The target is a UPF0033 domain-containing protein from Sutterellaceae.

Target sequence: MEDLTVNSEIDTKGTKCPMPMLKTKKALAKMLSGEVLRILATDPHAEIDLKQFAQQTGHEFISSNLEDGVYVILMRRK

Starting antibody Fv, with heavy (HC) and light (LC) chains each numbered sequentially: VH: QVQLQESGPGLVKPSETLSLTCTVSGGSITNSYLQLTWIRQSPGKGLEWIGHIIHGGETYYNPSLKSRLTISIDTSKTQFSLKLSSVTAADTAIYYCVRNDALLTEFIWGQGTMVTVSS VL: DIQMTQSPSSLSASVGDRVTITCQASQDKVDYLNWYQQKPGKAPKLLIYDTDSLQTGVPSRFSGSGSGTDFTFTISSLQPEDIATYFCQHLSSTSTAFGGGTKVEIK

Predicted structure:
């Protein structure tokens, strides 16, 4: 049960690798340390990519939930 | 540093198959955030997308070329390839391979190889 | 199936002039819009990615803007070394397309 303040949201539904990562990277670069980004995606590979991206960059992968065919992903800007 | 080099015959006869290989050095071709692309350029048509391959081997082709086109990947040699069958003079162009890396925001092009379709 | 219409096809300007090039997409489905510089005999070089982000090592006189179907590339003060052909590129997970190019010359 997570009740986080979401600071920004991007919509990547309907896109595939590598578009969700490219958009997420741009969004996080504009955010302050500690802020939370919500990413909407329909490509299941986006979840895998963003976990890898977080591990390689130091951003935090908070959660991923599948809701009506949409991955709702939360990440925190390092 | 990542470098891409196109290789293959510079002259191809009409009706035959054009076959090119892109060799990638200094980087991977298997990461999920990569898009591996073929582009060609001619004086009459400018820059034209041929197709690309992404993680898992999924391919996307220009509809105008799709019936004659195969793009494939060879991970053991760090290469990806283009085959275009039944070529005509309209396929004469400079052919480029391109590696789009989303993690690094790098869009690296090969130097290009001229392919002439002539008898 | 997105076509990019780029204009003008050529232009001539003086050193120091502001240069503006436009690309229009046939549909509002552009996921990623890039701008390239190409000099004769060379592969295209990326200048601007994702509409308005400057590639590393590219001078700040280059910029991009736009949304939807309308995209703009600007050189704020044209320099002699900017003589080249410039292209926009739409990039998506399933396709890509290029504008027809703009040849930039010095008067």
């Amino acid at each position: 049960m997570e009740d986080l303040t979401v600071n920004s949201e991007i919509d990547t539904k309907g896109t595939k690798c590598p578009m969700p990562m490219l958009k997420t990277k741009k969004a996080l670069a504009k955010m302050l340390s500690g802020e939370v980004l919500r990413i909407l995606a329909t490509d299941p590979h986006a979840e895998i990519d963003l976990k890898q991206f977080a591990q390689q960059t130091g951003h935090e992968f908070i959660s991923s939930n599948l809701e009506d065919g949409v991955y709702v992903i939360l990440m925190r800007r390092k | 540093q990542v470098q891409l080099q196109e290789s293959g015959p510079g002259l191809v006869k009409p009706s035959e198959t054009l076959s090119l290989t892109c060799t990638v050095s200094g980087g991977s071709i298997t990461n999920s955030y990569l898009q591996l692309t073929w582009i060609r350029q001619s004086p009459g048509k400018g820059l034209e997308w041929i197709g690309h391959i992404i993680h898992g081997g999924e391919t996307y082709y220009n509809p105008s070329l799709k019936s004659r086109l195969t793009i494939s990947i060879d991970t053991s040699k760090t290469q990806f390839s283009l085959k275009l069958s039944s070529v005509t003079a309209a396929d004469t162009a400079i052919y480029y391979c391109v590696r789009n890396d989303a993690l690094l925001t790098e869009f690296i092009w090969g130097q290009g190889t001229m392919v002439t379709v002539s008898s | 199936d997105i076509q990019m219409t780029q204009s003008p096809s050529s232009l001539s300007a003086s050193v120091g002039d502001r240069v503006t090039i436009t690309c229009q997409a046939s549909q509002d489905k552009v996921d990623y819009l890039n701008w390239y510089q190409q000099k004769p005999g060379k592969a295209p070089k990326l200048l601007i990615y994702d509409t308005d982000s400057l590639q590393t090592g590219v001078p700040s006189r280059f910029s991009g803007s736009g949304s939807g179907t309308d995209f703009t590339f600007t050189i704020s003060s044209l320099q002699p070394e900017d003589i080249a052909t410039y292209f926009c590129q739409h990039l998506s997970s399933t396709s890509t397309a290029f504008g027809g190019g703009t040849k930039v010359e010095i008067k």

All structures and binding effects described here were predicted by computation, not measured.

## Design 1: HC Y33N and LC L91V

HC Y33, which lay against the target's M21, became asparagine, and LC L91, against the target's M19, became valine. The pair was predicted to be harmful. No reliable binding geometry emerged, so the new contacts were unknown. Smaller side chains may have covered the methionines less well.

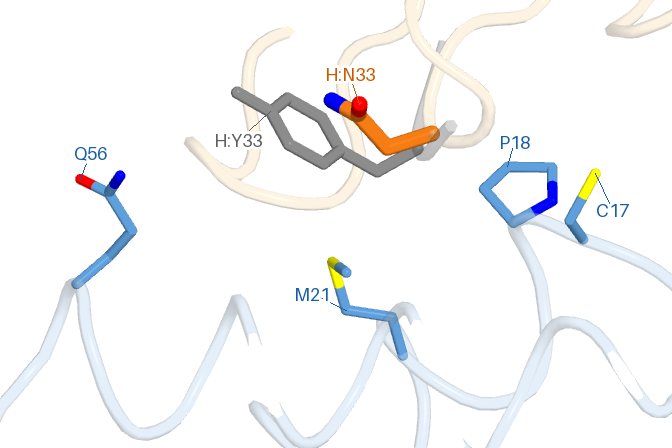
HC Y33N near target C17, P18, M21 and Q56, with the old side chain gray, the new one orange and target residues blue. Dashes in these pictures mark polar contacts in a single prediction; the discussion ignores those that don't recur across predictions.

## Design 2: HC Y60R and HC A102S

HC Y60 hydrogen-bonded to target K16, and HC A102 nestled against target P18, M21 and L22. Replacing them with arginine and serine was computed to be unfavorable. The complex again could not be placed with confidence. Plausibly, arginine repelled the lysine, or serine's hydroxyl suited its nonpolar surroundings poorly.

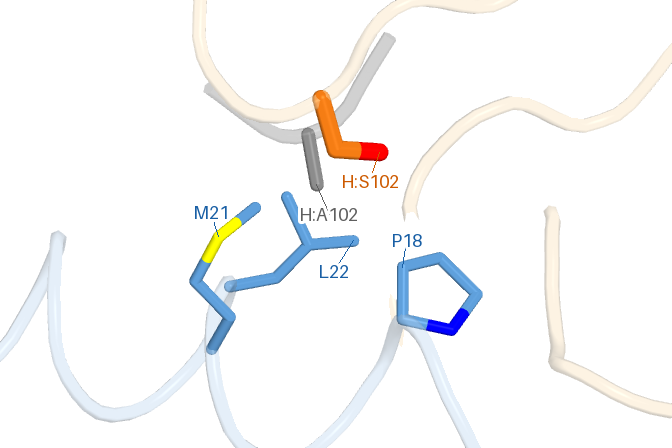
HC A102S beside target P18, M21 and L22.

## Design 3: HC L104E and LC T94S

HC L104 only grazed target K25, and LC T94 had no lasting contact. Their mutations were predicted to be harmless but no help, leaving the starting antibody as the running best. HC E104 made a backbone hydrogen bond to K25 but no salt bridge, and LC S94 stayed uninvolved. Both side chains seemed peripheral.

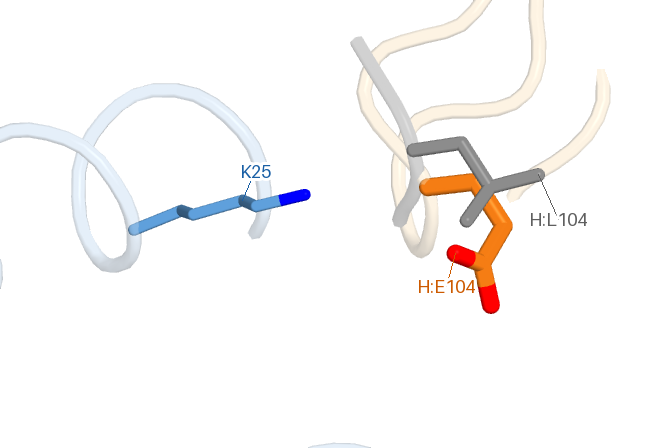
HC L104E beside target K25.

## Design 4: HC L103F and LC Y32L

HC L103 rested on target M21 and F53 while its backbone hydrogen-bonded to K25; LC Y32 covered target M19 and L22. With phenylalanine and leucine in their places, the design was expected to be a stronger binder and became the running best.

HC F103 kept the old contacts and reached target Q52 and Q56, whereas LC L32 retained only M19. Nearby, HC Y33 moved from target M21 to D49. The broad phenyl ring probably covered more helical surface, although neither mutation was tested alone.

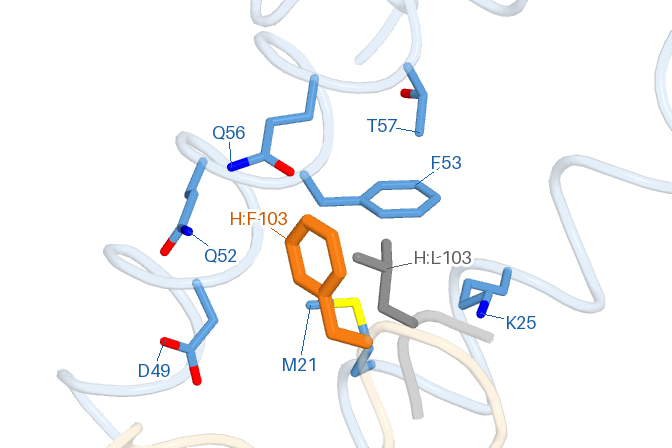
HC L103F among target M21, K25, Q52, F53 and Q56.

## Design 5: HC N100L and HC L104E

HC N100, with no steady target contact, became leucine, and HC L104, at the edge of target K25, became glutamate. The calculation strongly favored this design, so both mutations entered the running best.

HC L100 packed against target P18, while HC E104 still only brushed K25. Leucine's hydrocarbon suited the proline ring, and HC L104E had appeared neutral in design 3. That suggested a gain at HC 100, but the different backgrounds left the attribution uncertain.

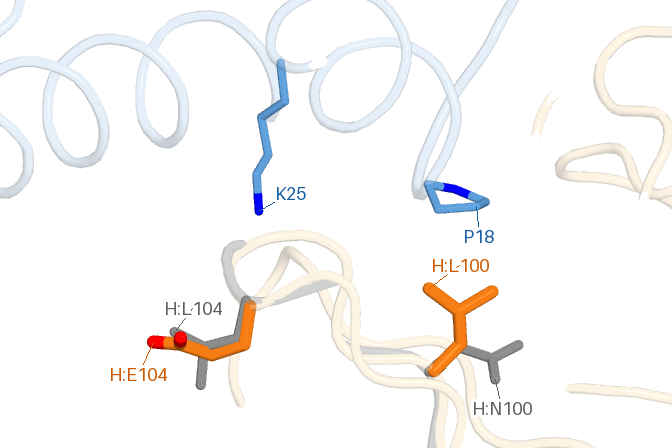
HC N100L and HC L104E with target P18 and K25.

## Design 6: HC Y33R, HC G56P and LC L91E

HC Y33 now leaned on target D49, HC G56 made no stable contact, and LC L91 skimmed target M19. Mutating them together ranked far worse.

HC R33 only grazed target P18, D49 and Q52, forming no salt bridge. HC P56 stayed clear of the target, and LC E91 packed against M19. HC I54 and HC H55 lost their contacts with target K16 and H45, perhaps because proline constrained their loop.

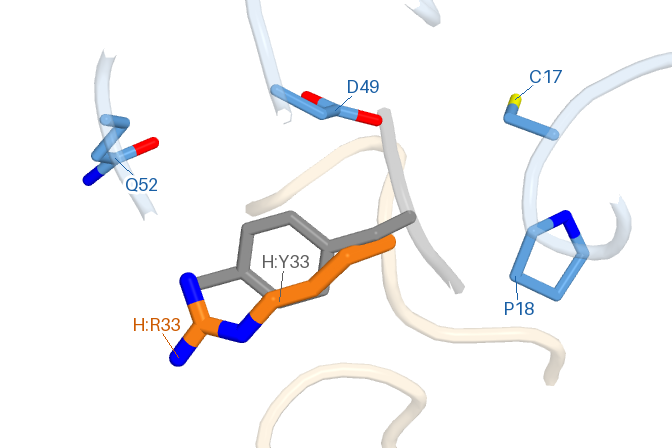
HC Y33R near target C17, P18, D49 and Q52.

## Design 7: HC S32M, HC Y33R and LC S93Y

HC S32 touched target H45 and hydrogen-bonded to D49, which HC Y33 also contacted. LC S93 lay against target K16 and hydrogen-bonded to its backbone. The combined mutations were disfavored by the calculation.

HC M32 kept H45 but lost the hydrogen bond, and HC R33 made only glancing contacts. LC Y93 covered target T15 and K16 without the backbone bond. The added bulk may have been a poor trade for well-placed serine hydroxyls.

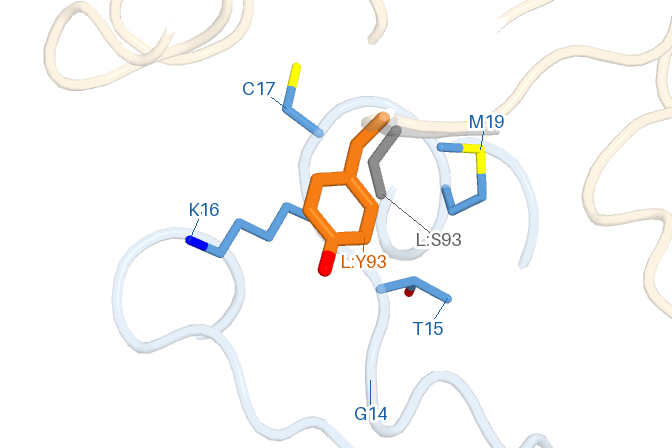
LC S93Y beside target T15, K16, C17 and M19.

## Design 8: HC Y33R and LC L91E

Arginine replaced HC Y33, against target D49, and glutamate replaced LC L91, at the margin of target M19. A weaker binder was expected. HC R33 settled on target M21 and LC E91 on M19. Both thus brought charge near nonpolar methionines without gaining a salt bridge, a possible cost.

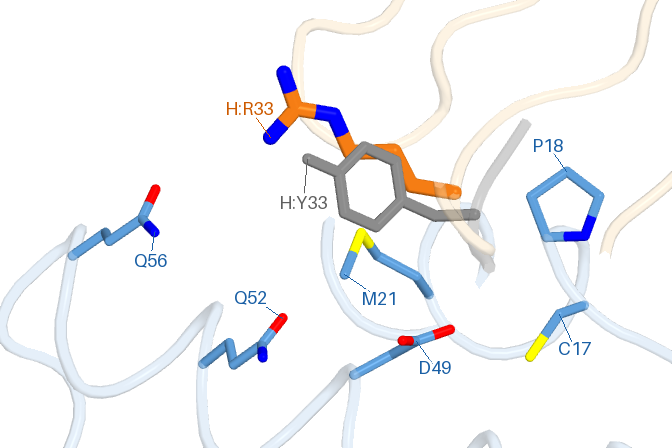
HC Y33R near target P18, M21, D49 and Q56.

## Design 9: HC Y33R and HC G56P

Here the mutation of HC Y33, the neighbor of target D49, accompanied proline at the noncontacting HC G56. The result ranked worse. HC R33 brushed target P18, M21 and Q56, and HC P56 just reached H45. Designs 8 and 9 each fared less badly than design 6, suggesting that LC L91E and HC G56P each added a cost in that combination.

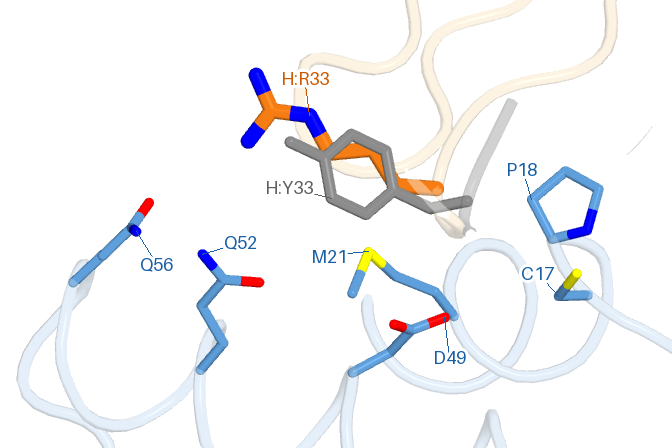
HC Y33R among target P18, M21, D49 and Q56.

## Design 10: HC Y33R and HC I54V

HC Y33 and HC I54 packed against target D49 and K16, respectively. Arginine and valine there were predicted to be harmful. HC R33 lay on target M21, while the shorter HC V54 left K16 and scarcely reached C17. Every design replacing HC Y33 had now fallen behind, suggesting that its ring mattered, although it was never mutated alone.

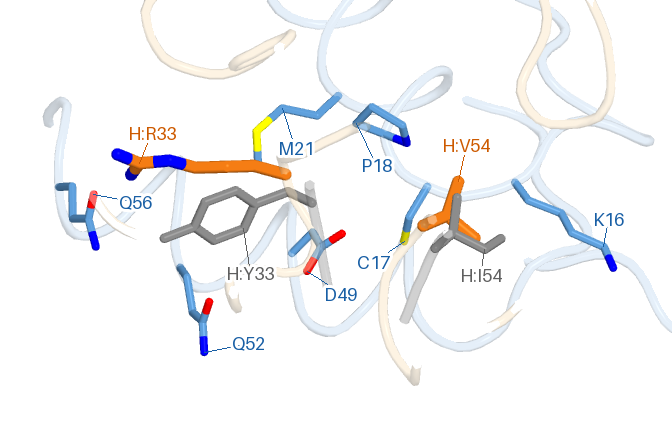
HC Y33R and HC I54V with target K16, C17, M21 and D49.

## Design 11: HC H55T, HC F103L and HC T105I

HC H55 contacted target H45, and HC F103 spanned target M21, Q52, F53 and Q56. HC T105 touched target L22 and hydrogen-bonded to K25. Mutating all three was computed to be unfavorable.

HC T55 lost H45, and HC L103 gave up the glutamines. HC I105, lacking a hydroxyl, merely packed against K25. Any of these losses could have contributed; the reduced reach at HC 103 mirrored design 4.

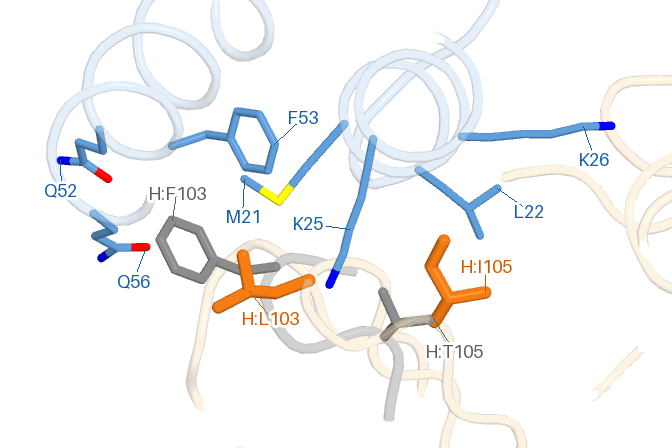
HC F103L and HC T105I with target M21, L22, K25, Q52, F53 and Q56.

## Design 12: HC A102V and LC D31W

HC A102 sat against target P18, M21 and L22, while LC D31 touched target M19 and made a backbone hydrogen bond to K23. Enlarging both was predicted to be very harmful.

LC W31 spread over target T12, T15, M19, P20 and K23, but the antibody shifted. HC V102 traded M21 and L22 for M19, and HC S32 lost its bond to target D49. The extra bulk probably disrupted the fit more than the new contacts could repay.

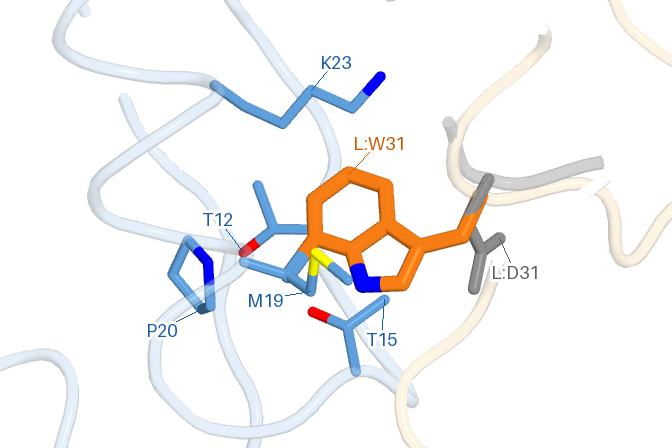
LC D31W against target T12, T15, M19, P20 and K23.

## Design 13: HC S32W and HC A102E

Tryptophan replaced HC S32, the partner of target H45 and D49, and glutamate replaced HC A102, beside target P18, M21 and L22. The design was expected to be a much weaker binder.

HC W32 contacted target C17, P18, M21 and D49 but made no hydrogen bond. HC E102 kept only L22, and HC E58 lost its salt bridge to target K16. As with serine and valine, the result fitted a snug, nonpolar site at HC 102, though each mutation there had a companion.

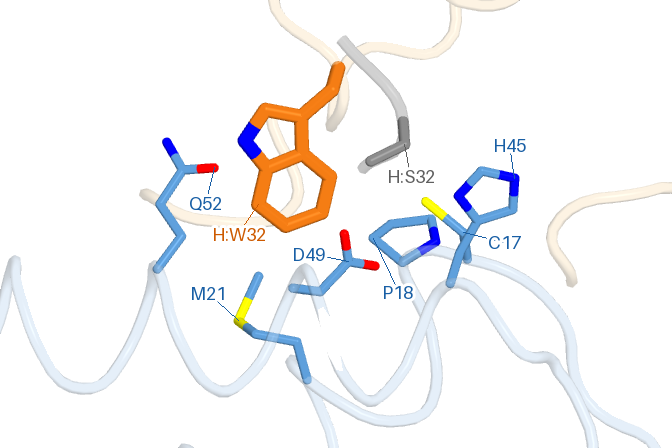
HC S32W near target C17, P18, M21, H45 and D49.

## Design 14: HC S32T, HC Q35M and LC L91E

HC S32 engaged target H45 and D49, HC Q35 grazed target C17 and P18, and LC L91 grazed target M19. These mutations were together computed to be favorable and were carried into the running best.

HC T32 preserved serine's contacts, including the hydrogen bond. HC M35 packed against P18 and M19, while LC E91 remained marginal. Elsewhere, HC F103 reached target T57 and LC S53 hydrogen-bonded to K26, although the HC E58 salt bridge to K16 disappeared. Methionine's flexible, nonpolar chain plausibly suited the patch, but its contribution was not isolated.

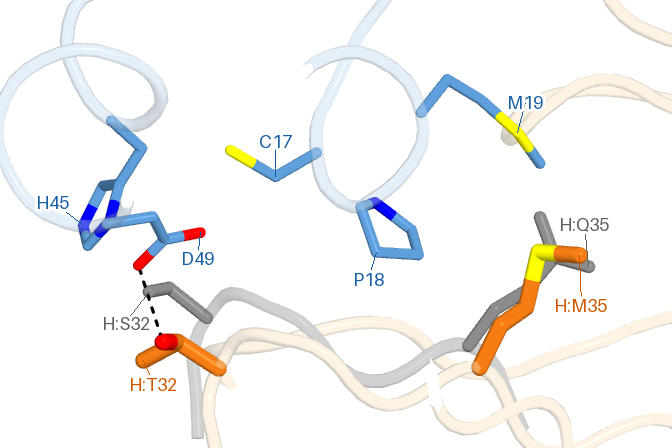
HC S32T and HC Q35M with target P18, M19, H45 and D49.

## Design 15: HC Y60M and HC L100Q

HC Y60 lay along target K16, and HC L100 now only skimmed target P18 and M19. The calculation strongly disfavored their mutation to methionine and glutamine.

HC M60 lost contact with the target, HC Q100 just touched P18, and HC M35 slipped off M19. Losing the tyrosine ring may have mattered, as may restoring a polar amide at HC 100, where design 5 had removed one.

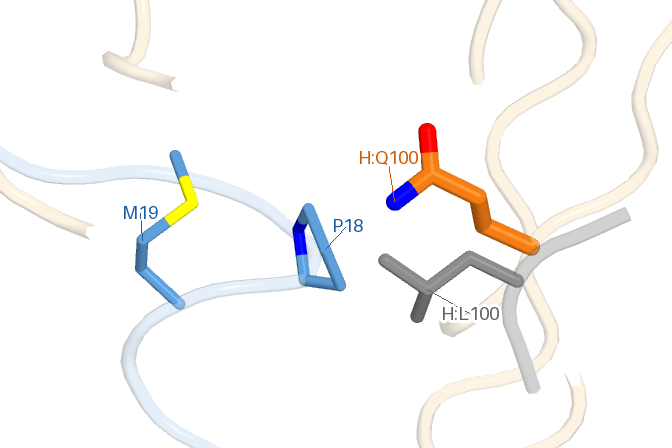
HC L100Q near target P18 and M19.

## The resulting antibody

Design 14 was the overall best, ranking far better than the start, with a confidently predicted interface. It carried HC S32T, Q35M, N100L, L103F and L104E, and LC Y32L and L91E.

Final sequence: VH: QVQLQESGPGLVKPSETLSLTCTVSGGSITNTYLMLTWIRQSPGKGLEWIGHIIHGGETYYNPSLKSRLTISIDTSKTQFSLKLSSVTAADTAIYYCVRLDAFETEFIWGQGTMVTVSS VL: DIQMTQSPSSLSASVGDRVTITCQASQDKVDLLNWYQQKPGKAPKLLIYDTDSLQTGVPSRFSGSGSGTDFTFTISSLQPEDIATYFCQHESSTSTAFGGGTKVEIK

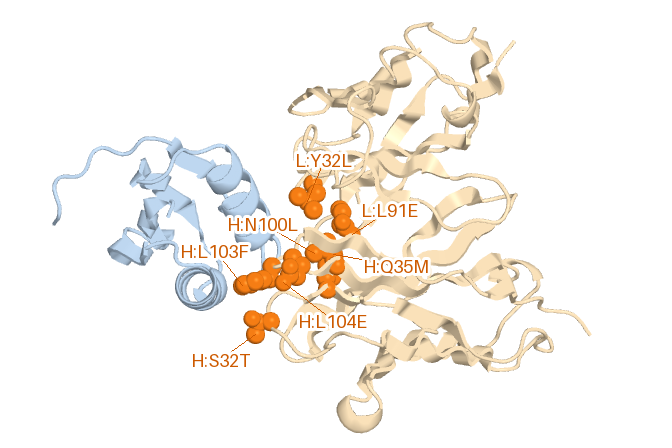
The final complex, with the target pale blue, the binder pale orange and side chains differing from the start as orange spheres.

## What the predictions favor

The predictions favor nonpolar coverage of target P18, M19, M21 and L22, with alanine at HC 102, methionine at HC 35, and leucine at HC 100 and LC 32. They also favor aromatic rings: HC F103 toward target F53 and Q56, HC Y33 by M21, and HC Y60 along K16.

Around this patch, the preferred designs place small hydroxyl side chains at HC 32, HC 105 and LC 93, bonding to target D49, K25 and the K16 backbone, respectively. LC D50 and D52, never varied, supply negative charge for target K23 and K26.

Because mutations came in groups, individual preferences remain inferences. The calculations argue against arginine at HC 33, larger or polar residues at HC 102, polar amides at HC 100, and bulky replacements that sacrifice hydrogen bonds or displace the antibody.